# A minibinder against a KaiB family protein

The target is a circadian clock KaiB family protein from Chromatiaceae.

Target sequence: MERIHSESSVVQELVIQLYIAGDSEQNQAVCQRVSEFIEAALRAPYRLDIIDVLDQPDLADLAHVLVTPTLVVRTADSERRLVGDLSDAVRFQFVLSTVGMGEE

Starting binder sequence: NKYLKELKEKGLTKEEKKKIIKEIVKKYKYDLMEKYGGFGPKSPEDFVKFFNNQLKTMDDDQLEFFSRQLIKFLEEQQ

The predicted pose of the binder on its target:
Amino acid sequence: MERIHSESSVVQELVIQLYIAGDSEQNQAVCQRVSEFIEAALRAPYRLDIIDVLDQPDLADLAHVLVTPTLVVRTADSERRLVGDLSDAVRFQFVLSTVGMGEE
Amino acid sequence: NKYLKELKEKGLTKEEKKKIIKEIVKKYKYDLMEKYGGFGPKSPEDFVKFFNNQLKTMDDDQLEFFSRQLIKFLEEQQ
Repeated sequence: MERIHSESSVVQELVIQLYIAGDSEQNQAVCQRVSEFIEAALRAPYRLDIIDVLDQPDLADLAHVLVTPTLVVRTADSERRLVGDLSDAVRFQFVLSTVGMGEE
Repeated sequence: NKYLKELKEKGLTKEEKKKIIKEIVKKYKYDLMEKYGGFGPKSPEDFVKFFNNQLKTMDDDQLEFFSRQLIKFLEEQQ
């Protein structure tokens, strides 16, 4: 006799972290572009955290960030990274749409 | 590791540190891209090009952070 034990995943919020180095106009533009790409690609709840590695280097260590900008997209059990050129909307959408579908 | 010694050397100018970093990134481009590249650069050469472009405009704080992360990477290669 098999009993189905469902795990409740009632609310799963996509966590997106953008790692930058410093408060420059370039980095402000990166932040704005990332926000626009997320709003265009997602119809579900998400949280966007902006981490300045110069202010919080220990967070960058824990996240294994070397290069900025680095975008880390997480679900409860998977992770994707987009590093370097964050201006390519197609690659950005691919990363957002595939998180959780394969290799972490 | 000669790069660890060079990068940890006190009294390096900003330009000396950048030169050492360029050599490290060129030598370890495959390992760096595997560990840090994600879905970004399409090749180790693109990774190197990206790094070198960033180095041109790094200030002292950015360079210190980047050097620290490279030191950690090199220690892991031992």

All structures and effects on binding described here are computed predictions, not laboratory measurements.

## The surface around the target's Leu66 and Val67

When introduced into this binder, Phe50Met/Phe66Met is predicted to improve binding. Met50 keeps the contact with the target's Val67 but gives up Gly84, while Met66 stays against the target's Leu66. The binder's Arg68 also gains a salt bridge to the target's Asp58. Flexible methionines may fit this nonpolar surface more easily than rigid rings. This candidate becomes the incumbent.

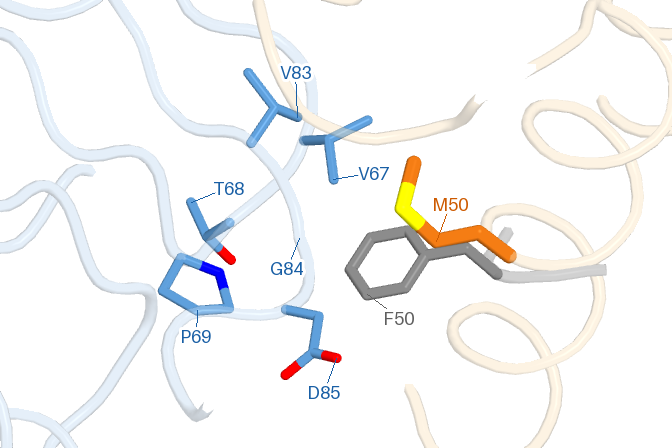
Phe50Met, with the old side chain in gray, the new one in orange and target residues, including Val67, Val83 and Gly84, in blue. Only one of the repeated predictions is pictured each time, with dashes for its possible hydrogen bonds; the discussion ignores those that don't recur across predictions.

The Asn1Ser/Gln54Met/Asp61Asn substitution enhances predicted affinity. The binder's Gln54 trades a hydrogen bond to the target's Thr68 backbone for methionine packing against Val67 and Gly84, and the binder's Gln62 takes over that bond. Asn61 adds the target's Ala21 to an existing contact with Leu54, while position 1 stays out of the interface. Extra nonpolar cover plausibly helps, though no change is isolated. All three carry forward.

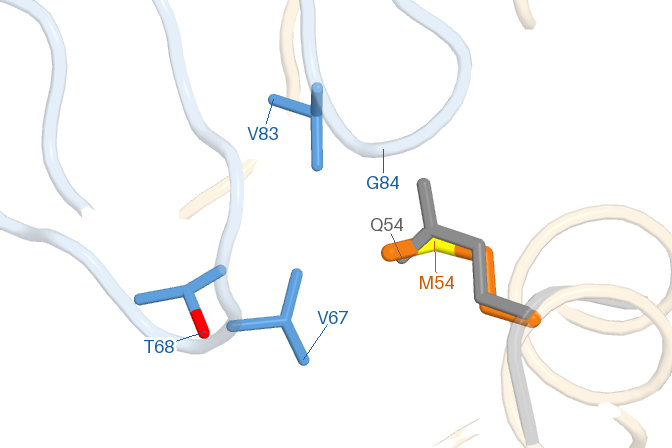
Gln54Met beside the target's Val67, Thr68, Val83 and Gly84, with the old binder laid onto the new pose.

Now, when it comes to Lys35Gly/Gln62Met/Gln69His, predicted binding gets much worse. In the incumbent, Lys35 grazes the target's His64, Gln62 bonds to its Thr68 backbone, and Gln69 bonds to its Asp61 and Val65 backbone. The candidate yields no reliable bound arrangement, so its contacts cannot be read. Lost hydrogen bonds or a glycine loosening helix 2 could contribute.

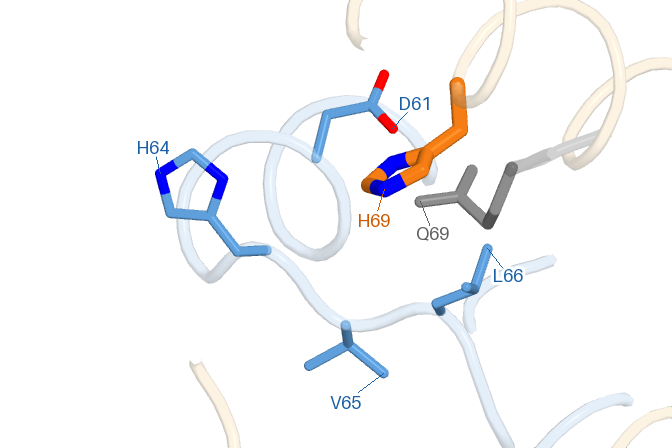
Gln69His with the target's Asp61, His64, Val65 and Leu66.

The binder bearing Phe65Leu/Lys72Pro is predicted to fall far short of the incumbent. Leucine keeps the target's Val53, Leu66 and Val67 but loses the ring's reach to Ala60, Val65 and Thr68. Pro72 drops the salt bridge to the target's Asp61. Proline also lacks the backbone NH that a helix needs, so distortion of helix 4 is a reasonable suspicion.

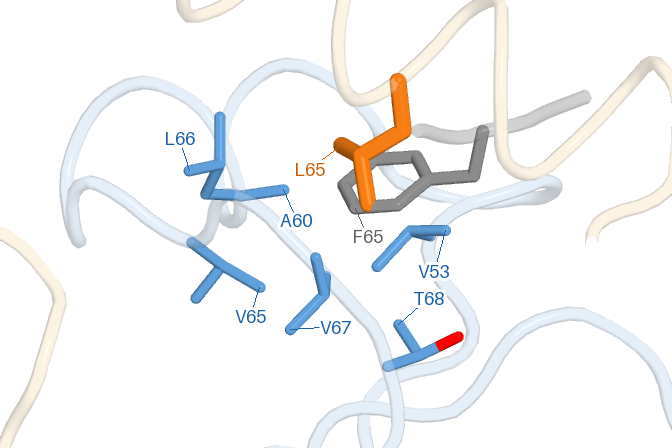
Phe65Leu among the target's Val53, Ala60 and Val65 through Thr68.

When introduced into the incumbent, Val25Leu/Phe51Leu improves modelled binding. Position 25 makes no lasting target contact before or after. Leu51 retains the target's Val67 but lets go of Leu66, and the binder's Lys35 settles against the target's His64. These contacts do little to explain the gain, which might come from packing within the binder. This candidate is the new incumbent.

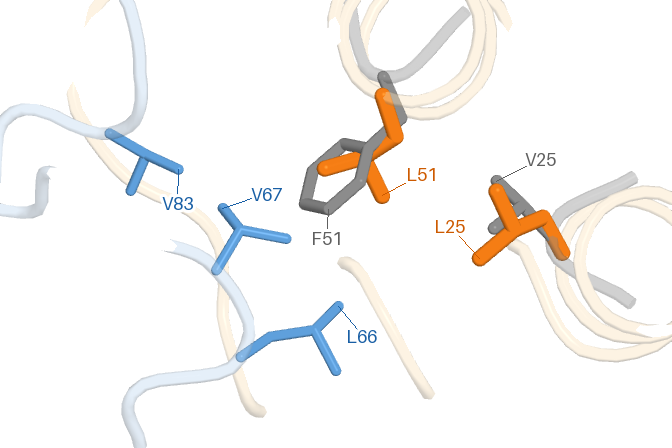
Phe51Leu and Val25Leu, with the target's Leu66, Val67 and Val83.

## Helix 4 and the loop after helix 2

The Phe39Tyr/Phe65Asp/Arg68Ile substitution reduces predicted affinity. Tyr39 preserves the loop's contacts and adds the target's Leu82. Asp65 keeps only the target's Val53, and Ile68 leaves the interface. Salt bridges to the target's Asp61 vanish, although the binder's Lys72 finds Asp58 instead. Adding negative charge and removing positive charge probably suits this acidic edge poorly.

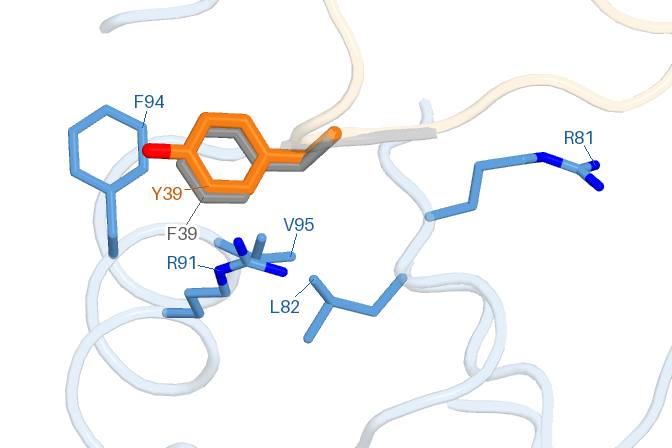
Phe39Tyr with the target's Arg81, Leu82, Arg91, Phe94 and Val95.

With Gly40Ala/Met54Leu/Phe65Val, predicted binding gets much worse. Ala40 loses glycine's light contact with the target's Arg91, Leu54 keeps Val67 but not Gly84, and Val65 reaches only the target's Val53. The binder shifts, and its Phe39 loses a backbone hydrogen bond to the target's Arg81. The loop may need a shape that glycine adopts most easily, though the other changes could share the blame.

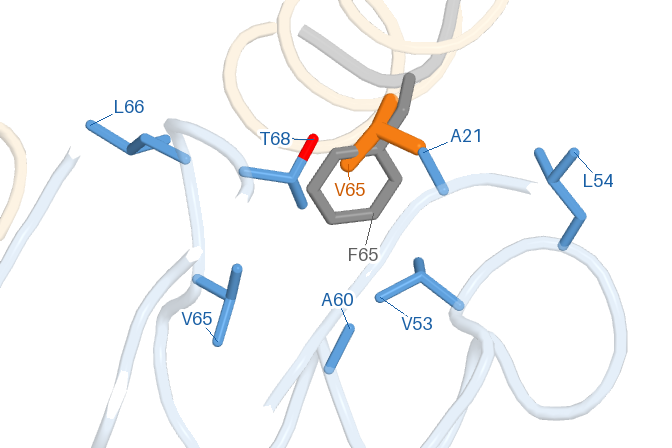
Phe65Val near the target's Val53, Ala60, Val65, Leu66 and Thr68.

The binder bearing Phe39Ile/Gln62Glu is predicted to perform like the incumbent, which stays. Ile39 keeps the backbone bond to the target's Arg81 and the packing against Phe94 and Val95, exchanging Arg91 for Arg80. Glu62 loses the bond to the target's Thr68 and only skims that area. Neither the ring nor the glutamine's bond appears essential.

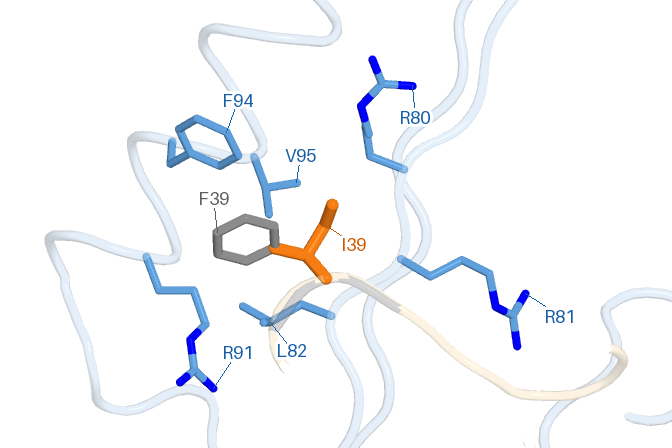
Phe39Ile with the target's Arg80, Arg81, Arg91, Phe94 and Val95.

When introduced together, Phe65Thr/Gln69Ala has essentially no predicted effect on binding, and is not kept. Thr65 contacts only the target's Val53, while Ala69 stays against Leu66 without glutamine's hydrogen bonds. The binder's Leu51 picks up the target's Leu66. The contacts do not explain why so much can be given up, but the result cautions against blaming earlier losses on position 65 or 69 alone.

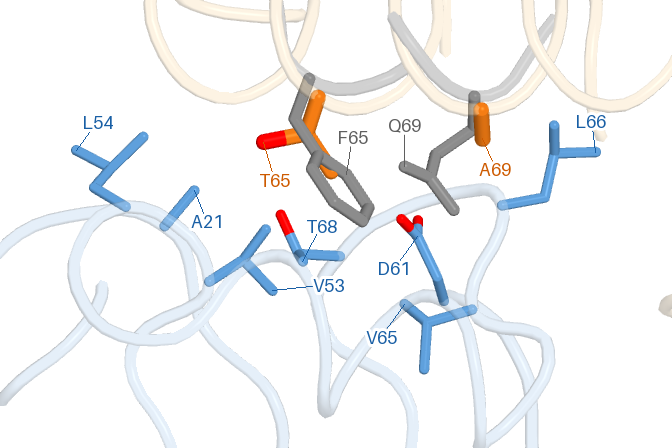
Phe65Thr and Gln69Ala near the target's Val53, Asp61, Val65 and Leu66.

The Leu70Ile/Lys72Ile substitution is about neutral for predicted affinity, leaving the incumbent in place. Ile70 has only a glancing contact with the target's Leu66, which the binder's Leu51 now also touches. Ile72 cannot form the salt bridge to the target's Asp61. That bridge seems dispensable, which fits the idea that Pro72 mainly disturbs the helix.

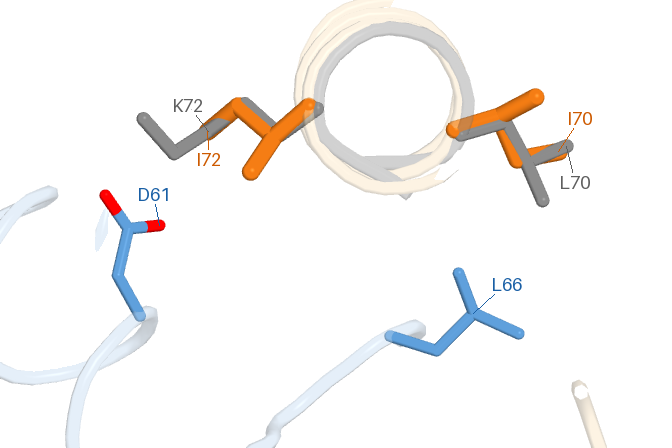
Lys72Ile and Leu70Ile with the target's Asp61 and Leu66.

## Contacts with the target's His64 to Val67

When it comes to Lys35Arg/Tyr36Trp/Phe39Ile, modelled binding gets far worse. Arg35 sits more loosely against the target's His64. Trp36 keeps tyrosine's packing on His64, Val65 and Leu66 and adds a bond to the His64 backbone. Ile39 retains the target's Arg80 and Arg81 as neighbours but no longer reaches Phe94 or Val95. Since Ile39 is tolerated alongside Glu62, the bulkier helix 2 residues may be displacing the loop.

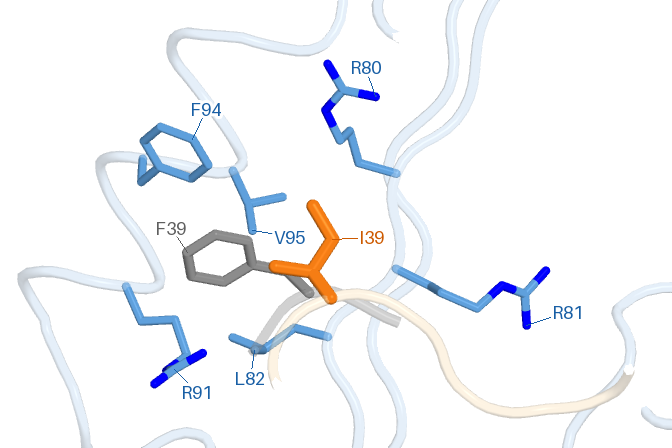
Phe39Ile alongside the target's Arg80, Arg81, Phe94 and Val95.

The binder bearing Tyr36Trp/Leu51Trp/Gln69Trp is predicted to underperform the incumbent by a wide margin. Trp36 leaves the target's His64 and Val65 for Val83, keeping Leu66. Trp51 adds the target's Leu66 to Val67, and Trp69 loses the bond to its Asp61. All three rings converge on the target's Leu66, and the binder's Met66 loses hold of it, which suggests crowding.

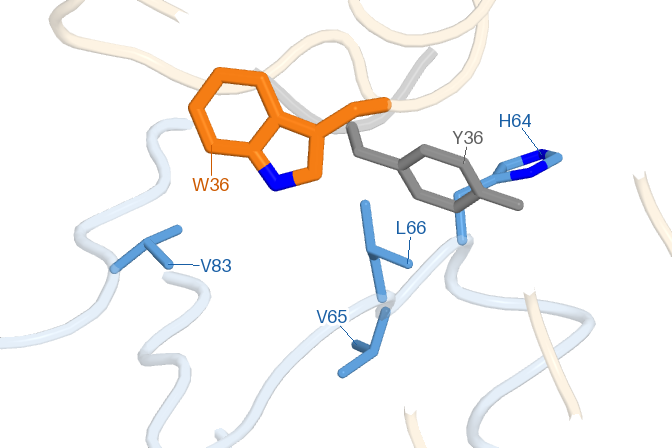
Tyr36Trp with the target's His64, Val65, Leu66 and Val83.

When introduced into the incumbent, Met58Ile/Met66Leu leaves predicted binding about the same and is not carried forward. Ile58 no longer reaches the target's Val67, and the binder's Met54 loses the target's Gly84. Leucine at position 66 reproduces methionine's packing against the target's Leu66 and Val67, so either aliphatic side chain seems to serve.

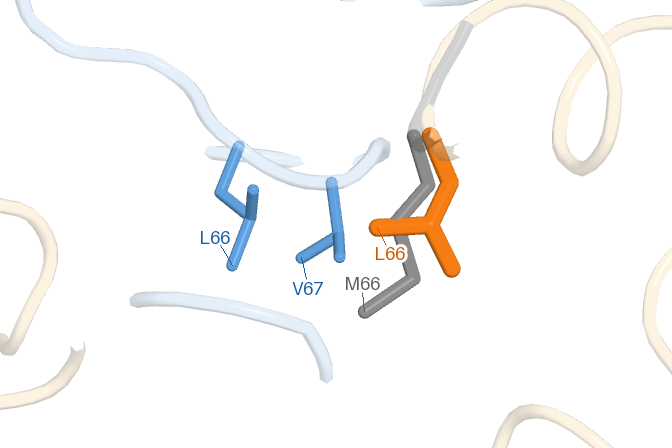
Met66Leu against the target's Leu66 and Val67.

## The rim and the nonpolar centre

The Gly40Leu/Lys72Gln substitution lowers expected affinity. Gln72 only brushes the target's Asp61, and Leu40 makes no lasting target contact. The binder's Phe39 loses its backbone bond to the target's Arg81 along with its packing on Arg91 and Phe94. Given that isoleucine is tolerated at 72, the loop is the likelier cause, echoing the Ala40 candidate.

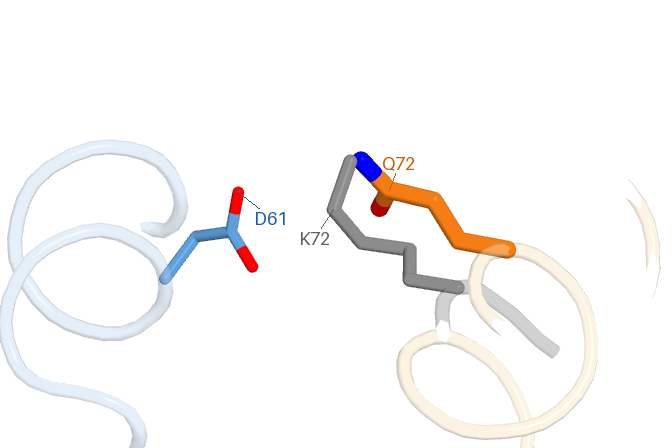
Lys72Gln beside the target's Asp61.

Now, with Tyr36Ile/Leu51Phe/Gln62Arg, predicted binding gets much worse. Ile36 keeps the target's Leu66 but loses His64 and Val65. Phe51 still meets the target's Val67, and Arg62 preserves the bond to its Thr68 backbone. The binder's Arg68 loses its bridge to the target's Asp61. Reduced cover at 36 may add to the cost of undoing a change from an earlier gain.

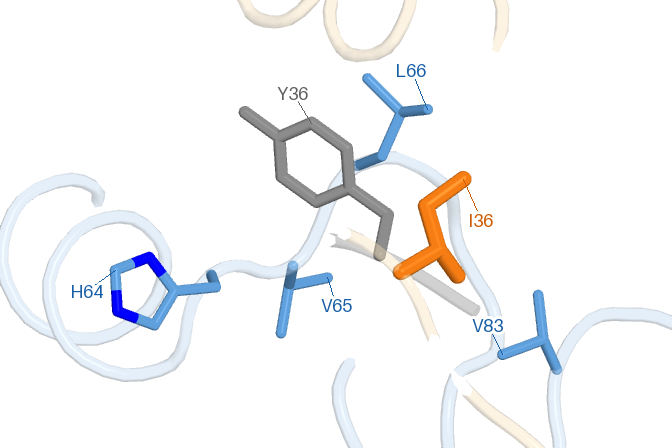
Tyr36Ile with the target's His64, Val65, Leu66 and Val83.

The binder bearing Asn61Gly/Leu70Phe underperforms the incumbent in the prediction. Gly61 has little contact with the target's Ala21 and Leu54, where asparagine packed. Phe70 stays on the target's Leu66, but the binder's Met66 loses that contact and its Arg68 loses the bridge to Asp61. A more flexible helix start and an oversized ring could each unsettle helix 4.

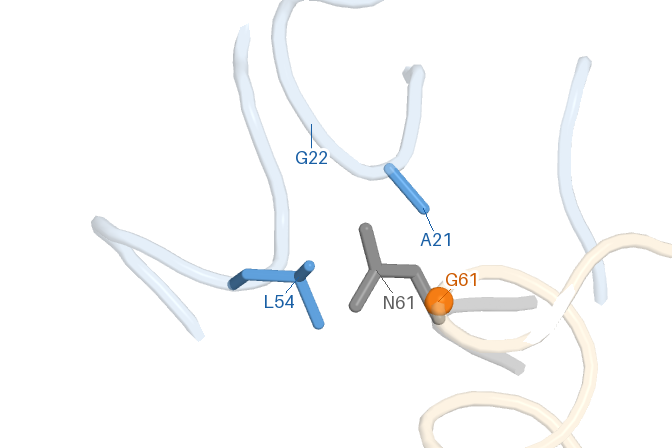
Asn61Gly near the target's Ala21, Gly22 and Leu54.

When introduced into this binder, Phe39Pro/Gly40Pro is predicted to impair binding severely. Neither proline holds a target contact, so the backbone bond to Arg81 and the packing on Arg91, Phe94 and Val95 disappear. The binder moves, and its Met50 and Leu51 lose the target's Val83 and Val67. Consecutive prolines probably force the loop into an unsuitable shape.

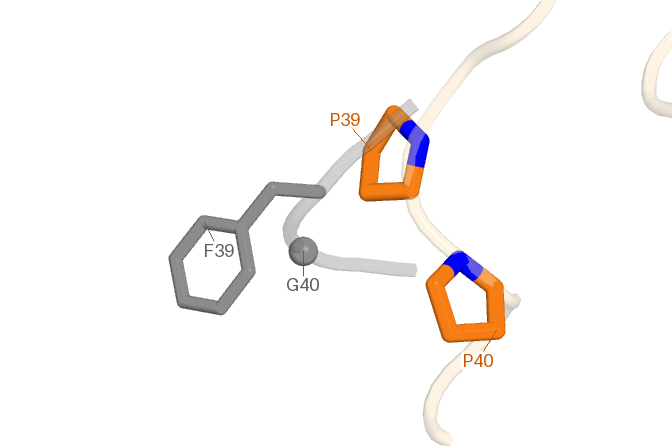
Phe39Pro and Gly40Pro, with the old binder laid onto the new pose and no target residue close enough to draw.

The Leu51Gln/Arg68Asp/Gln69Lys substitution sharply reduces predicted affinity. Polar Gln51 only skims the target's Leu66 and Val67. Asp68 loses arginine's contacts with the target's Pro57 and Asp61. Lys69 forms its own salt bridge to Asp61 but drops the bond to the target's Val65 backbone. That bridge apparently cannot offset weaker nonpolar packing and a reversed charge.

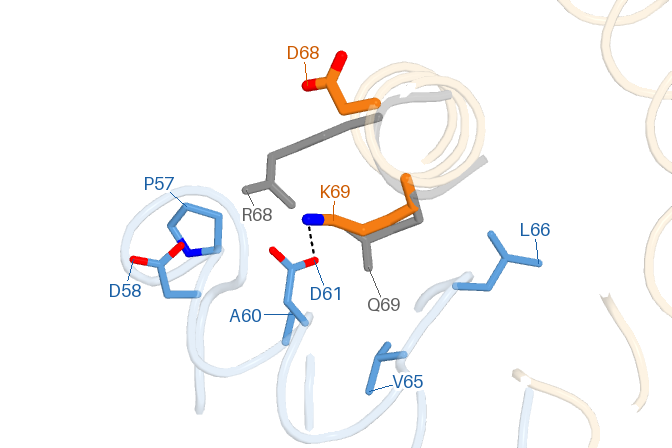
Gln69Lys and Arg68Asp near the target's Pro57, Asp58, Asp61, Val65 and Leu66.

## The resulting complex

The best design carries Asn1Ser/Val25Leu/Phe50Met/Phe51Leu/Gln54Met/Asp61Asn/Phe66Met. It is predicted to bind far better than the starting binder, with a confidently modelled interface.

Final binder sequence: SKYLKELKEKGLTKEEKKKIIKEILKKYKYDLMEKYGGFGPKSPEDFVKMLNNMLKTMDDNQLEFMSRQLIKFLEEQQ

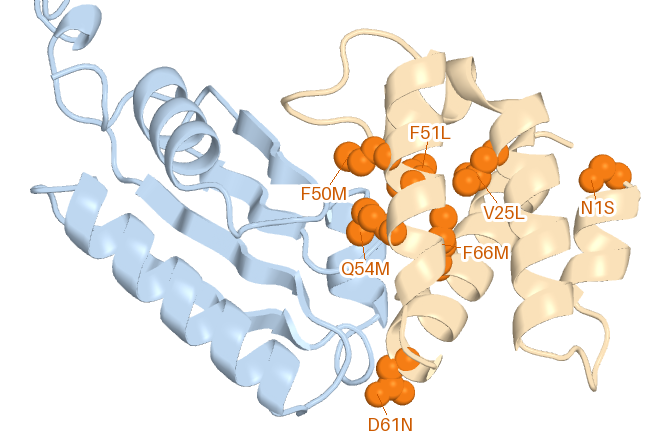
The whole final complex, with the target in pale blue, the binder in pale orange and side chains that differ from the start as orange spheres.

## What the target wants

The predictions favor medium-sized aliphatic side chains over the target's Leu66, Val67, Val83 and Gly84: methionine at binder positions 50 and 54, leucine at 51, and methionine or leucine at 66. They also favor keeping Tyr36 against the target's His64 to Leu66. The binder's loop does best with a hydrophobic residue at 39, its backbone bonded to the target's Arg81, followed by Gly40.

On helix 4, the favored pattern has Asn61 against the target's Ala21 and Leu54, and a positive Arg68 facing its Asp61. The binder's Gln62, Phe65, Gln69 and Lys72 contribute contacts, yet each can be replaced in some combination at little predicted cost.

The predictions disfavor crowding the target's Leu66 with extra large rings, a polar residue at binder position 51, acids at 65 or 68, any tested replacement of Tyr36 or Gly40, and new prolines or glycines in the contacting helices. Because every candidate combines changes, these single-position preferences remain inferences.